# A minibinder against the Gnk2-homologous domain of cysteine-rich receptor-like protein kinase 42

The starting design was a helical minibinder of 71 residues, modelled against a Gnk2-homologous domain of cysteine-rich receptor-like protein kinase 42 from Arabidopsis thaliana. All structures and binding effects here are model predictions, and experiments might show something different.

Target sequence: TVSGLFCGGRSKSSADPNYIPTFVEDMHSLSLKLTTRRFATESLNSTTSIYALIQCHDDLSPSDCQLCYAIARTRIPRCLPSSSARIFLDGCFLRYETYEF

Starting design: MLSRLELFRKYMSDPRLAEELKGANFEEVDELARRAAEEEARAYGLSPAQKKDTLQLIISLFYYIRPMARA

In silico complex, binder last:
């Protein structure tokens, strides 16, 4: 279940037409990285600053980690157009920001 | 895949969708997005991976549009 969803107070994404596509590309890239690891970061577009991080709990199987991330990536858009968000699920944590963290 | 601009234009010019998004809670927005992604997947024969990416795009567009309908 979702343990918490926290949206940042700034929402400047509406001015950049590439923000949503970049967000989607970052989320896809994280899913690919999770096939080999339990922690990954991504920032694909240098012009559109979106820094994303996924961390699965160490106890999850690879398939449970990917399932947790799939849920997280479909829920975290509820914060859009906010440019900052964190979602805490029982098995994983997903976060994005406009700055490197 | 389908251009981001084509999908954006399609959904931004749909007054029925705008009305549905204006009053929708999170679960209703999610369901609208899932239905839209199923339609795209069927229309273009999308693979499971393509459908997931399309759903992510559509969800993001709907949540992006939703607050604008209130302004």
């Amino acid at each position: 279940t979702v343990s918490g969803l926290f949206c940042g107070g700034r929402s400047k994404s509406s001015a950049d037409p590439n923000y949503i596509p970049t967000f989607v590309e970052d989320m896809h890239s994280l899913s690919l990285k999770l096939t080999t690891r339990r922690f990954a970061t991504e920032s694909l577009n240098s012009t559109t600053s979106i820094y994303a991080l996924i961390q699965c709990h160490d106890d999850l199987s690879p398939s449970d980690c990917q399932l947790c991330y799939a849920i997280a990536r479909t829920r975290i858009p509820r914060c859009l157009p906010s440019s900052s968000a964190r979602i805490f699920l029982d098995g994983c944590f997903l976060r994005y920001e406009t700055y490197e963290f | 895949m389908l251009s981001r601009l084509e999908l954006f234009r399609k959904y931004m010019s749909d007054p029925r969708l705008a009305e549905e998004l204006k009053g929708a809670n999170f679960e209703e927005v999610d369901e609208l997005a899932r239905r839209a992604a199923e339609e795209e997947a069927r229309a273009y024969g999308l693979s499971p991976a393509q459908k997931k990416d399309t759903l992510q795009l559509i969800i993001s567009l709907f949540y992006y549009i939703r607050p604008m309908a209130r302004a």

The binder sat mainly on its helix 4. Along that helix, Asp53 met target His28 and Arg73, and Gln56 lay against target Val24, Met27 and Arg73. Binder Leu57 and Ser60 touched target Val24 and Ile20, respectively. Further along, Tyr63 rested on target Pro77 and Arg78, and Tyr64 reached target Ser14, Ile20 and Pro81. From helix 3, binder Phe26 and Asp30 met target Arg78, while Arg4 on helix 1 touched target Pro21.

Each step mutated the best design so far, called the reference, and was compared with it.

## Helix 4 and the C-terminal tail

Step 1 changed binder tyrosine 63 to tryptophan, where the old ring lay on target Pro77 and Arg78. Predicted engagement of the target waned, and the mutation was dropped. The variant could not be placed with confidence, so its contacts were unknown. The larger indole may have fitted poorly on a surface that suited a single ring.

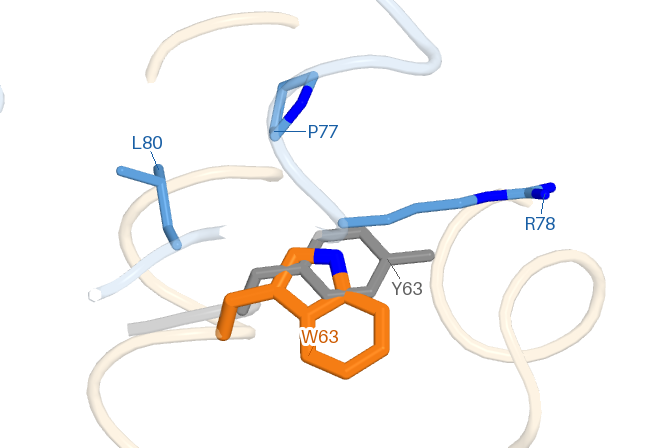
Tyrosine 63 to tryptophan, overlaid on the reference pose, with the old side chain in gray, the new one in orange and target Pro77, Arg78 and Leu80 in blue. Each close-up shows one of several predicted models, with close polar atoms joined by dashes; the description keeps to bonds found in a majority of the models.

Step 2 changed binder isoleucine 59 to phenylalanine. The isoleucine had only grazed target Thr74 and Pro77. Our model suggested that the mutation hindered recognition of the target, so the reference stood. No reliable pose emerged, but a light contact need not mean spare room, and the rigid ring may have crowded the interface.

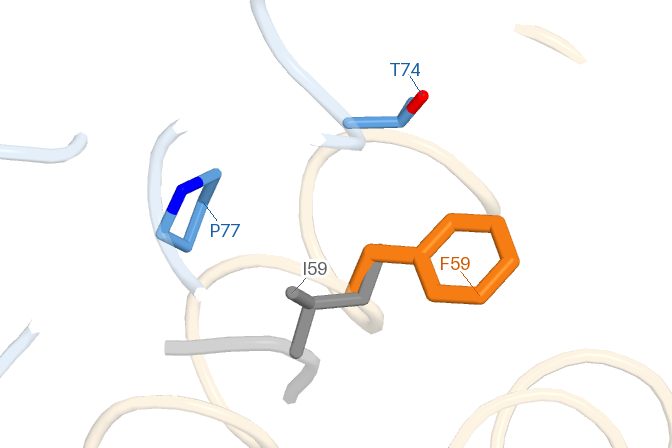
Isoleucine 59 to phenylalanine beside target Thr74 and Pro77.

Step 3 changed binder aspartate 53 to glutamate. The aspartate had touched and hydrogen-bonded to target His28 and formed a salt bridge with target Arg73. In this binder, the mutation reduced predicted binding and was set aside. The new contacts were uncertain. Since the charge was preserved, the extra methylene probably put the carboxylate out of register with its partners.

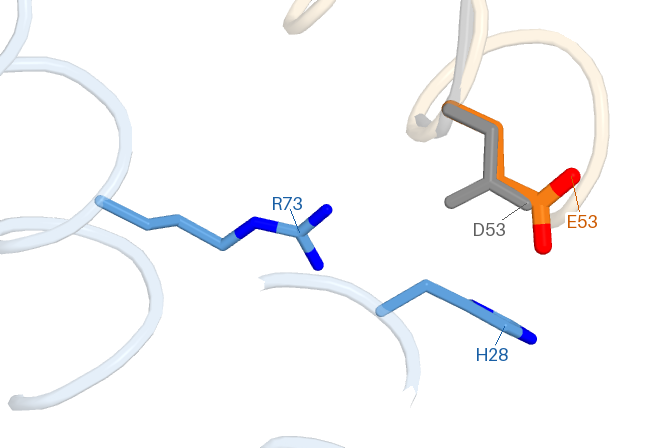
Aspartate 53 to glutamate, overlaid on the reference pose, with target His28 and Arg73.

Step 4 changed binder alanine 71 to glutamine, at a C-terminal position that had no lasting contact with the target. Modelled engagement intensified, and the variant became the reference. Gln71 made no lasting contact in this model either, so the contacts did not explain the gain.

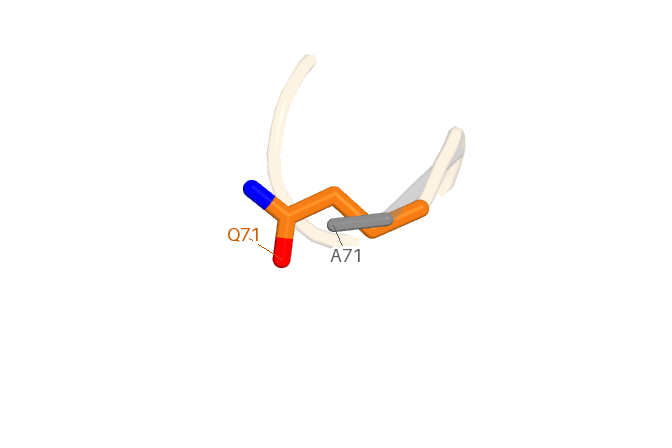
Alanine 71 to glutamine, with no target residue near enough to be drawn.

Step 5 changed binder tyrosine 64 to glutamate. The tyrosine had hydrogen-bonded to the backbone of target Ser14 and leaned on target Ile20 and Pro81. Our model suggested that this severely hindered recognition, and Tyr64 stayed. The variant had no dependable pose. Putting a charge in place of a ring beside nonpolar side chains probably lost packing and added a cost for stripping water from the carboxylate.

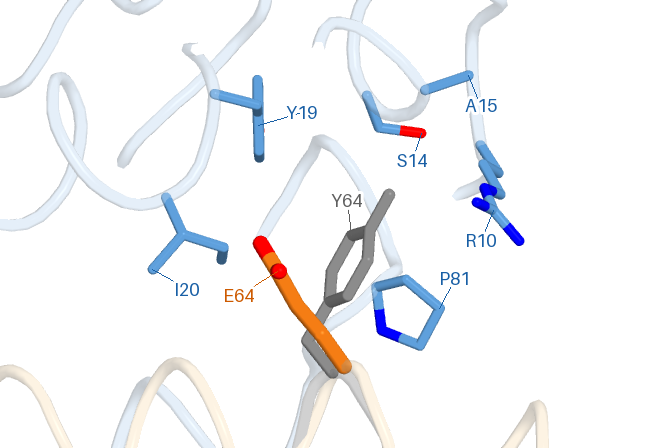
Tyrosine 64 to glutamate, overlaid on the reference pose, with target residues including Ser14, Ile20 and Pro81.

## Charged side chains on helices 3 and 1

Step 6 changed binder aspartate 30 to valine, at the helix 3 position that formed a salt bridge with target Arg78. The mutation sharply reduced computed binding and was discarded. The model could not settle on a placement. Valine cannot pair with a guanidinium group and is a modest helix former, and either could have contributed.

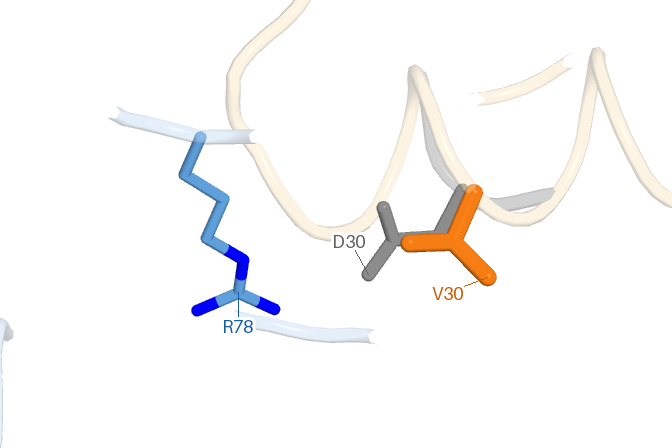
Aspartate 30 to valine, overlaid on the reference pose, with target Arg78.

Step 7 changed binder arginine 4 to leucine. In the reference, the arginine formed a salt bridge with target Glu25. Predicted engagement persisted essentially unchanged, and Arg4 was retained. Leu4 rested on target Pro21 instead, so a small hydrophobic contact may have offset the loss of the ion pair.

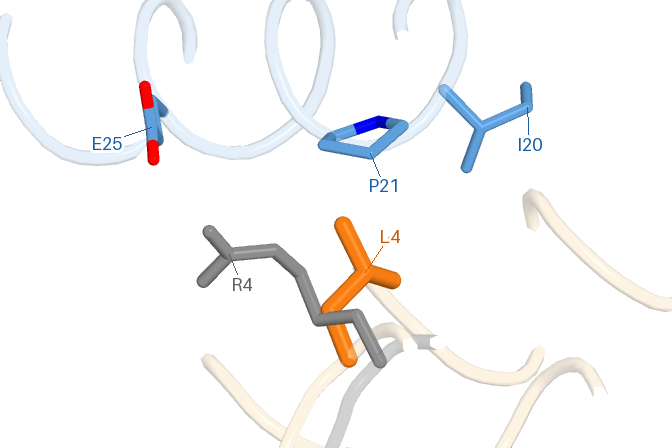
Arginine 4 to leucine near target Ile20, Pro21 and Glu25.

## Hydrogen bonds from helix 4

Step 8 changed binder tyrosine 64 to tryptophan, replacing the ring that met target Ile20, Pro81 and the Ser14 backbone. Our model suggested that recognition was greatly hindered, and the reference stood. No trustworthy pose was obtained. Aromatic character alone seemed insufficient, perhaps because the indole is wider and carries its hydrogen-bond donor in a different place.

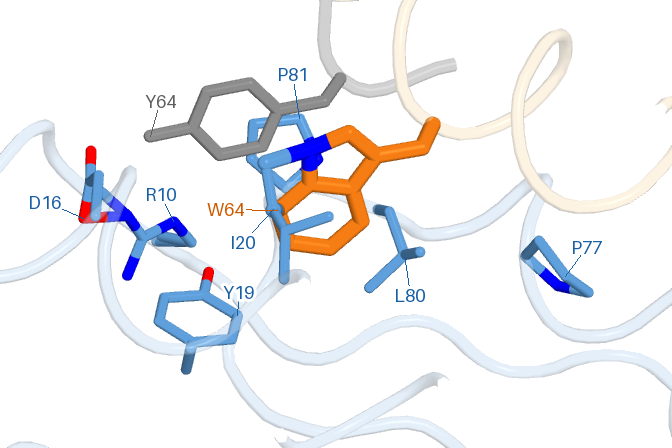
Tyrosine 64 to tryptophan among target residues including Tyr19, Ile20, Leu80 and Pro81.

Step 9 changed binder glutamine 56 to methionine. The glutamine had lain against target Val24, Met27 and Arg73, hydrogen-bonding to both the backbone and the side chain of that arginine. In this binder, the mutation reduced predicted binding and was not kept. Its contacts could not be assigned. Methionine has a similar size but no amide, which suggested that the polar tip mattered.

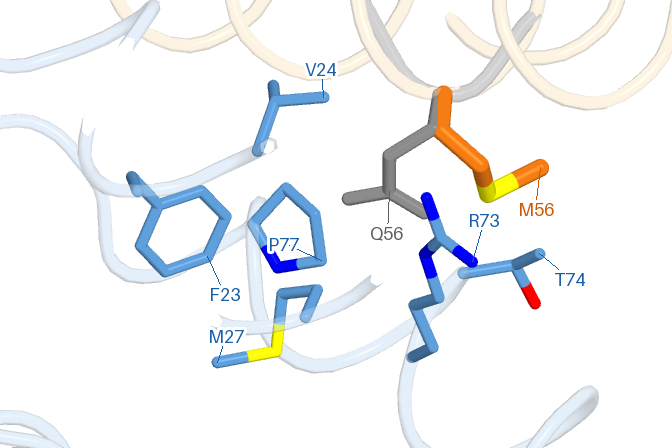
Glutamine 56 to methionine among target residues including Val24, Met27, Arg73 and Thr74.

Step 10 changed binder tyrosine 64 to histidine, again at the contact with target Ser14, Ile20 and Pro81. Computed engagement waned steeply, so the tyrosine remained. The variant's placement was unresolved. Histidine can donate a hydrogen bond, but its shorter, more polar side chain may have fallen short of the target backbone and covered Ile20 less well.

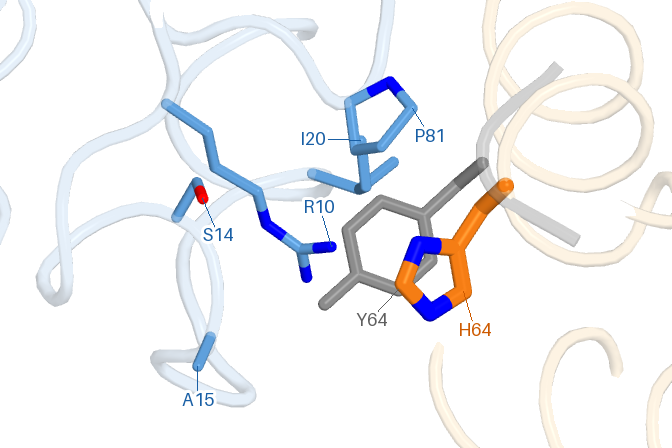
Tyrosine 64 to histidine, overlaid on the reference pose, with target residues including Ser14, Ile20 and Pro81.

## The target surface from Arg78 to Pro81

Step 11 changed binder glutamate 27 to tryptophan, on helix 3, where the glutamate only brushed target Arg78. Our model suggested that the mutation strongly hindered recognition, and it was dropped. There was no reliable new pose, and so faint a contact did not explain so large a loss. The glutamate may have attracted the arginine at a distance, or the indole may have obstructed it.

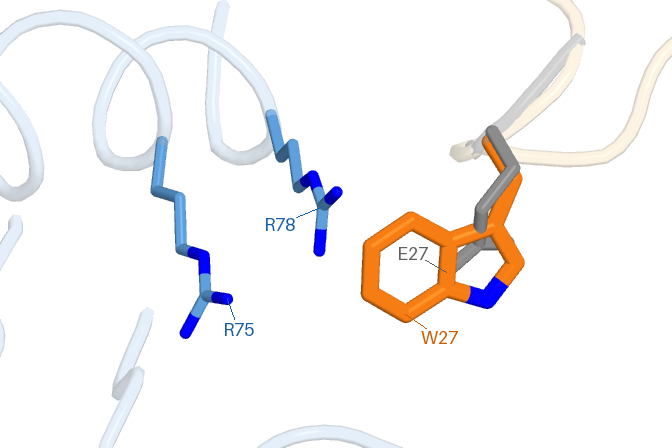
Glutamate 27 to tryptophan, overlaid on the reference pose, with target Arg75 and Arg78.

Step 12 changed binder proline 67 to alanine, late in helix 4, where the proline touched target Pro81. The mutation greatly boosted predicted binding, and the variant became the reference. Ala67 lay against both Leu80 and Pro81 of the target. Elsewhere, binder Phe8 gained contact with target Pro21 and Val24, and binder Gln56 gained a hydrogen bond to target Thr74. Gln56 also lost its contact with target Val24 and its bond to the Arg73 backbone, while binder Asp53 lost its bond to target His28. Proline lacks the backbone NH that a helix uses for hydrogen bonding, so alanine probably made helix 4 more regular and let the binder reseat.

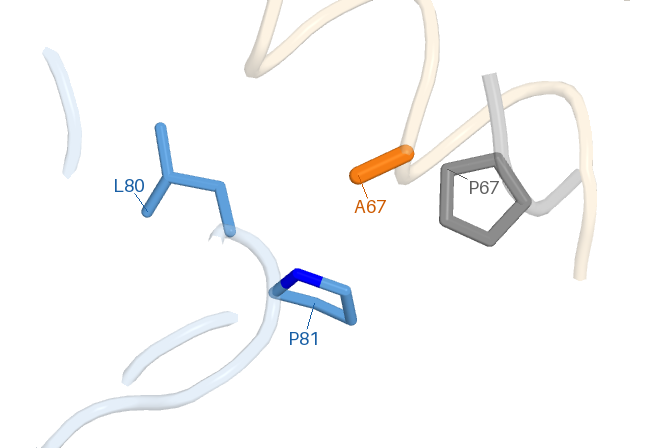
Proline 67 to alanine beside target Leu80 and Pro81.

Step 13 changed binder phenylalanine 26 to proline, where the ring had rested on target Arg78. Modelled engagement waned markedly, and Phe26 was kept. Pro26 still touched the arginine, so contact alone was not enough. An aromatic face can interact favorably with a guanidinium group, and proline probably gave this up while also constraining the backbone of helix 3.

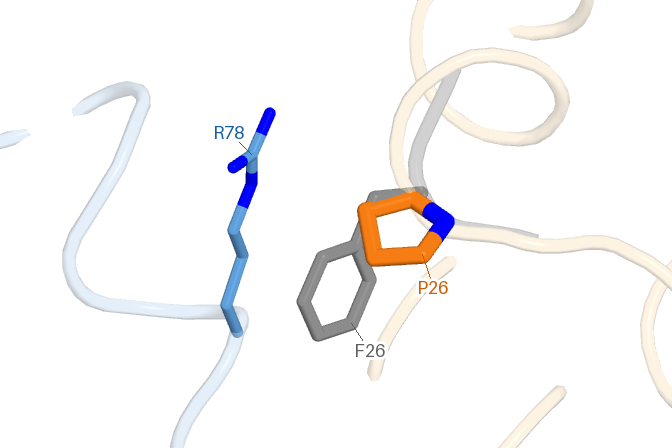
Phenylalanine 26 to proline beside target Arg78.

## The target surface around Ile20, Pro21 and Val24

Step 14 changed binder phenylalanine 8 to valine, on helix 1, where the ring covered target Pro21 and Val24. Our model suggested that the mutation enhanced recognition, and it was carried into the reference. Val8 touched only Pro21, but binder Leu5 now joined it there and binder Arg4 lay against target Glu25. Binder Gln56 traded its hydrogen bond to target Thr74 for one to Arg73. The smaller side chain may have let helix 1 settle closer to the target.

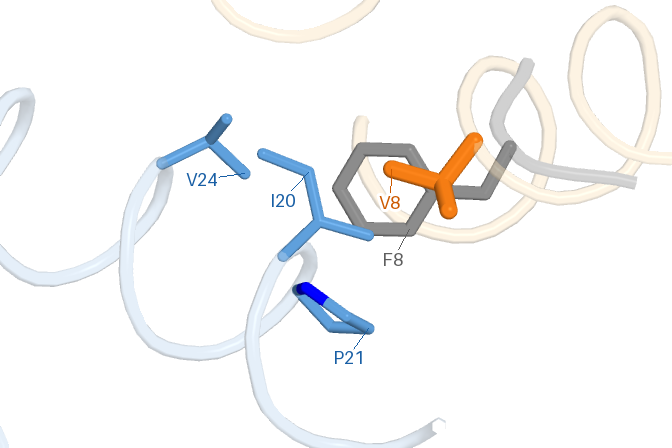
Phenylalanine 8 to valine near target Ile20, Pro21 and Val24.

Step 15 changed binder valine 8 to isoleucine, at the contact with target Pro21. In this binder, the mutation did not appreciably alter predicted binding, so Val8 stayed. Ile8 kept that contact, although a hydrogen bond from binder Arg4 to target His28 disappeared. The site appeared to accept either compact, branched side chain.

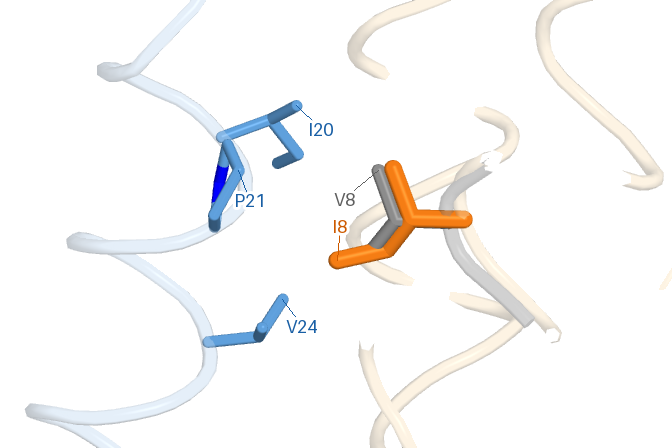
Valine 8 to isoleucine near target Ile20, Pro21 and Val24.

Step 16 changed binder tyrosine 64 to isoleucine. By then the tyrosine lay on target Tyr19 and Ile20 and still bonded to the Ser14 backbone. Predicted engagement waned sharply, and the mutation was rejected. Ile64 touched target Ile20 and Leu80 without the hydrogen bond, and binder Leu5 and Val8 both lost contact with target Pro21. Together with the glutamate, tryptophan and histidine variants, this suggested that the site needed a ring with a hydroxyl at its far end.

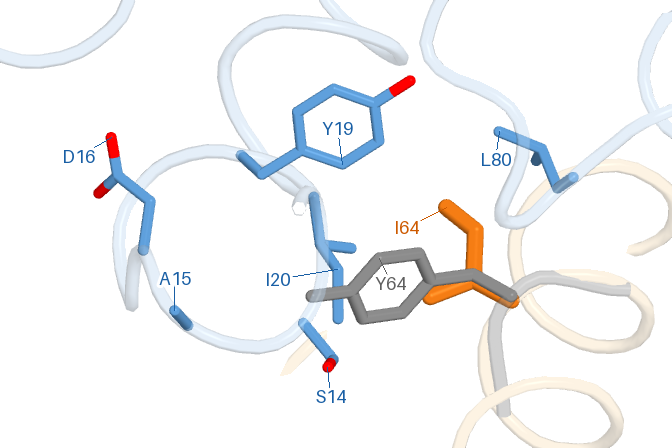
Tyrosine 64 to isoleucine among target residues including Ser14, Tyr19, Ile20 and Leu80.

Step 17 combined two binder mutations, leucine 57 to threonine and leucine 61 to isoleucine. Leu57 had rested on target Val24 and Leu61 on target Ile20. Our model suggested that the pair enhanced recognition, and both entered the reference. Thr57 kept the Val24 contact, while Ile61 only skimmed Ile20 and Val24. Binder Asp53 regained its hydrogen bond to target His28 and its salt bridge with Arg73. Binder Arg4 gained contact with target Val24 and lost its bond to His28. Reshaping this face of helix 4 may have brought Asp53 nearer its partners, but neither mutation could be credited alone.

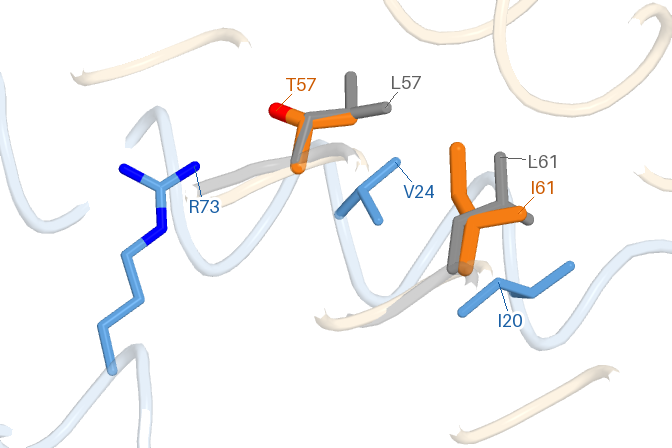
Leucine 57 to threonine and leucine 61 to isoleucine, with target Ile20, Val24 and Arg73.

## Target Arg78 and the adjoining loop

Step 18 changed binder phenylalanine 26 to tyrosine, at the ring lying on target Arg78. The mutation left computed binding about the same, and Phe26 was retained. Tyr26 lay on the same arginine. Set beside the proline variant, this suggested that the aromatic ring was the useful feature and that a hydroxyl added little.

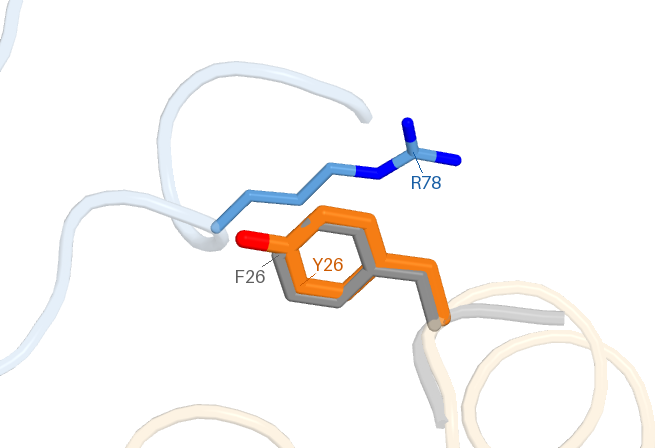
Phenylalanine 26 to tyrosine beside target Arg78.

Step 19 changed binder alanine 67 to arginine and methionine 68 to arginine. The alanine had sat against target Leu80 and Pro81, and the methionine had made glancing contact with target Ser14 and Pro81. Predicted engagement waned greatly, and neither mutation was kept. Arg67 still touched Leu80 and Pro81, while Arg68 found no stable partner. Binder Ile59 and Ser60 gained contact with target Pro77, and binder Tyr64 with target Pro81, so the contacts did not account for the loss. Two added positive charges may have been unfavorable near a surface that combined nonpolar residues with arginines, though their effects were not separated.

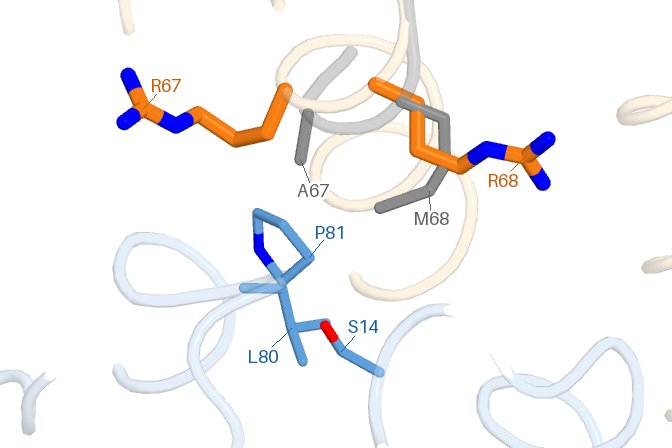
Alanine 67 to arginine and methionine 68 to arginine, with target Ser14, Leu80 and Pro81.

## The interface as a whole

The best design was the reference from step 17, which was predicted to bind far better than the start. It carried phenylalanine 8 to valine, leucine 57 to threonine, leucine 61 to isoleucine, proline 67 to alanine and alanine 71 to glutamine. Its interface was modelled with confidence, and in that model binder Gln71 touched target Arg10.

Final design: MLSRLELVRKYMSDPRLAEELKGANFEEVDELARRAAEEEARAYGLSPAQKKDTLQTIISIFYYIRAMARQ

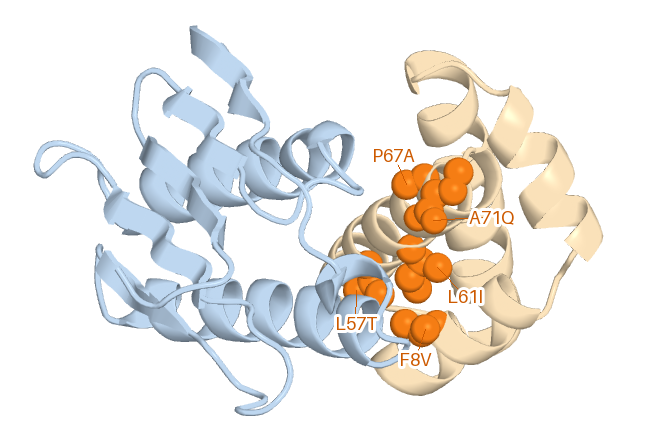
The final complex, with the target in pale blue, the binder in pale orange and the side chains that differ from the start as orange spheres.

The predictions favored a binder that presented closely fitted side chains along helix 4. Position 64 called for tyrosine, which bonded to the backbone of target Ser14 and lay on Tyr19 and Ile20, and every replacement tried was far worse. Tyrosine was also preferred to tryptophan at position 63, over target Pro77 and Arg78. Earlier in the helix, the model preferred a short acid at 53 for target His28 and Arg73. It also favored glutamine at 56, which in the final design bonded to target Arg73 and the Ala70 backbone. Alanine suited position 67, against target Leu80 and Pro81, and Thr57 and Ile61 were favored as a pair.

On the flanking helices, the predictions favored meeting target Arg78 with an aromatic ring at binder position 26 and acids at 27 and 30. Target Pro21 was best served by valine or isoleucine at binder position 8, while position 4 tolerated leucine in place of arginine. The predictions argued against proline at binder positions 26 and 67, bulky rings at 8, 27 and 59, nonpolar replacements at 30 and 56, and paired arginines at 67 and 68.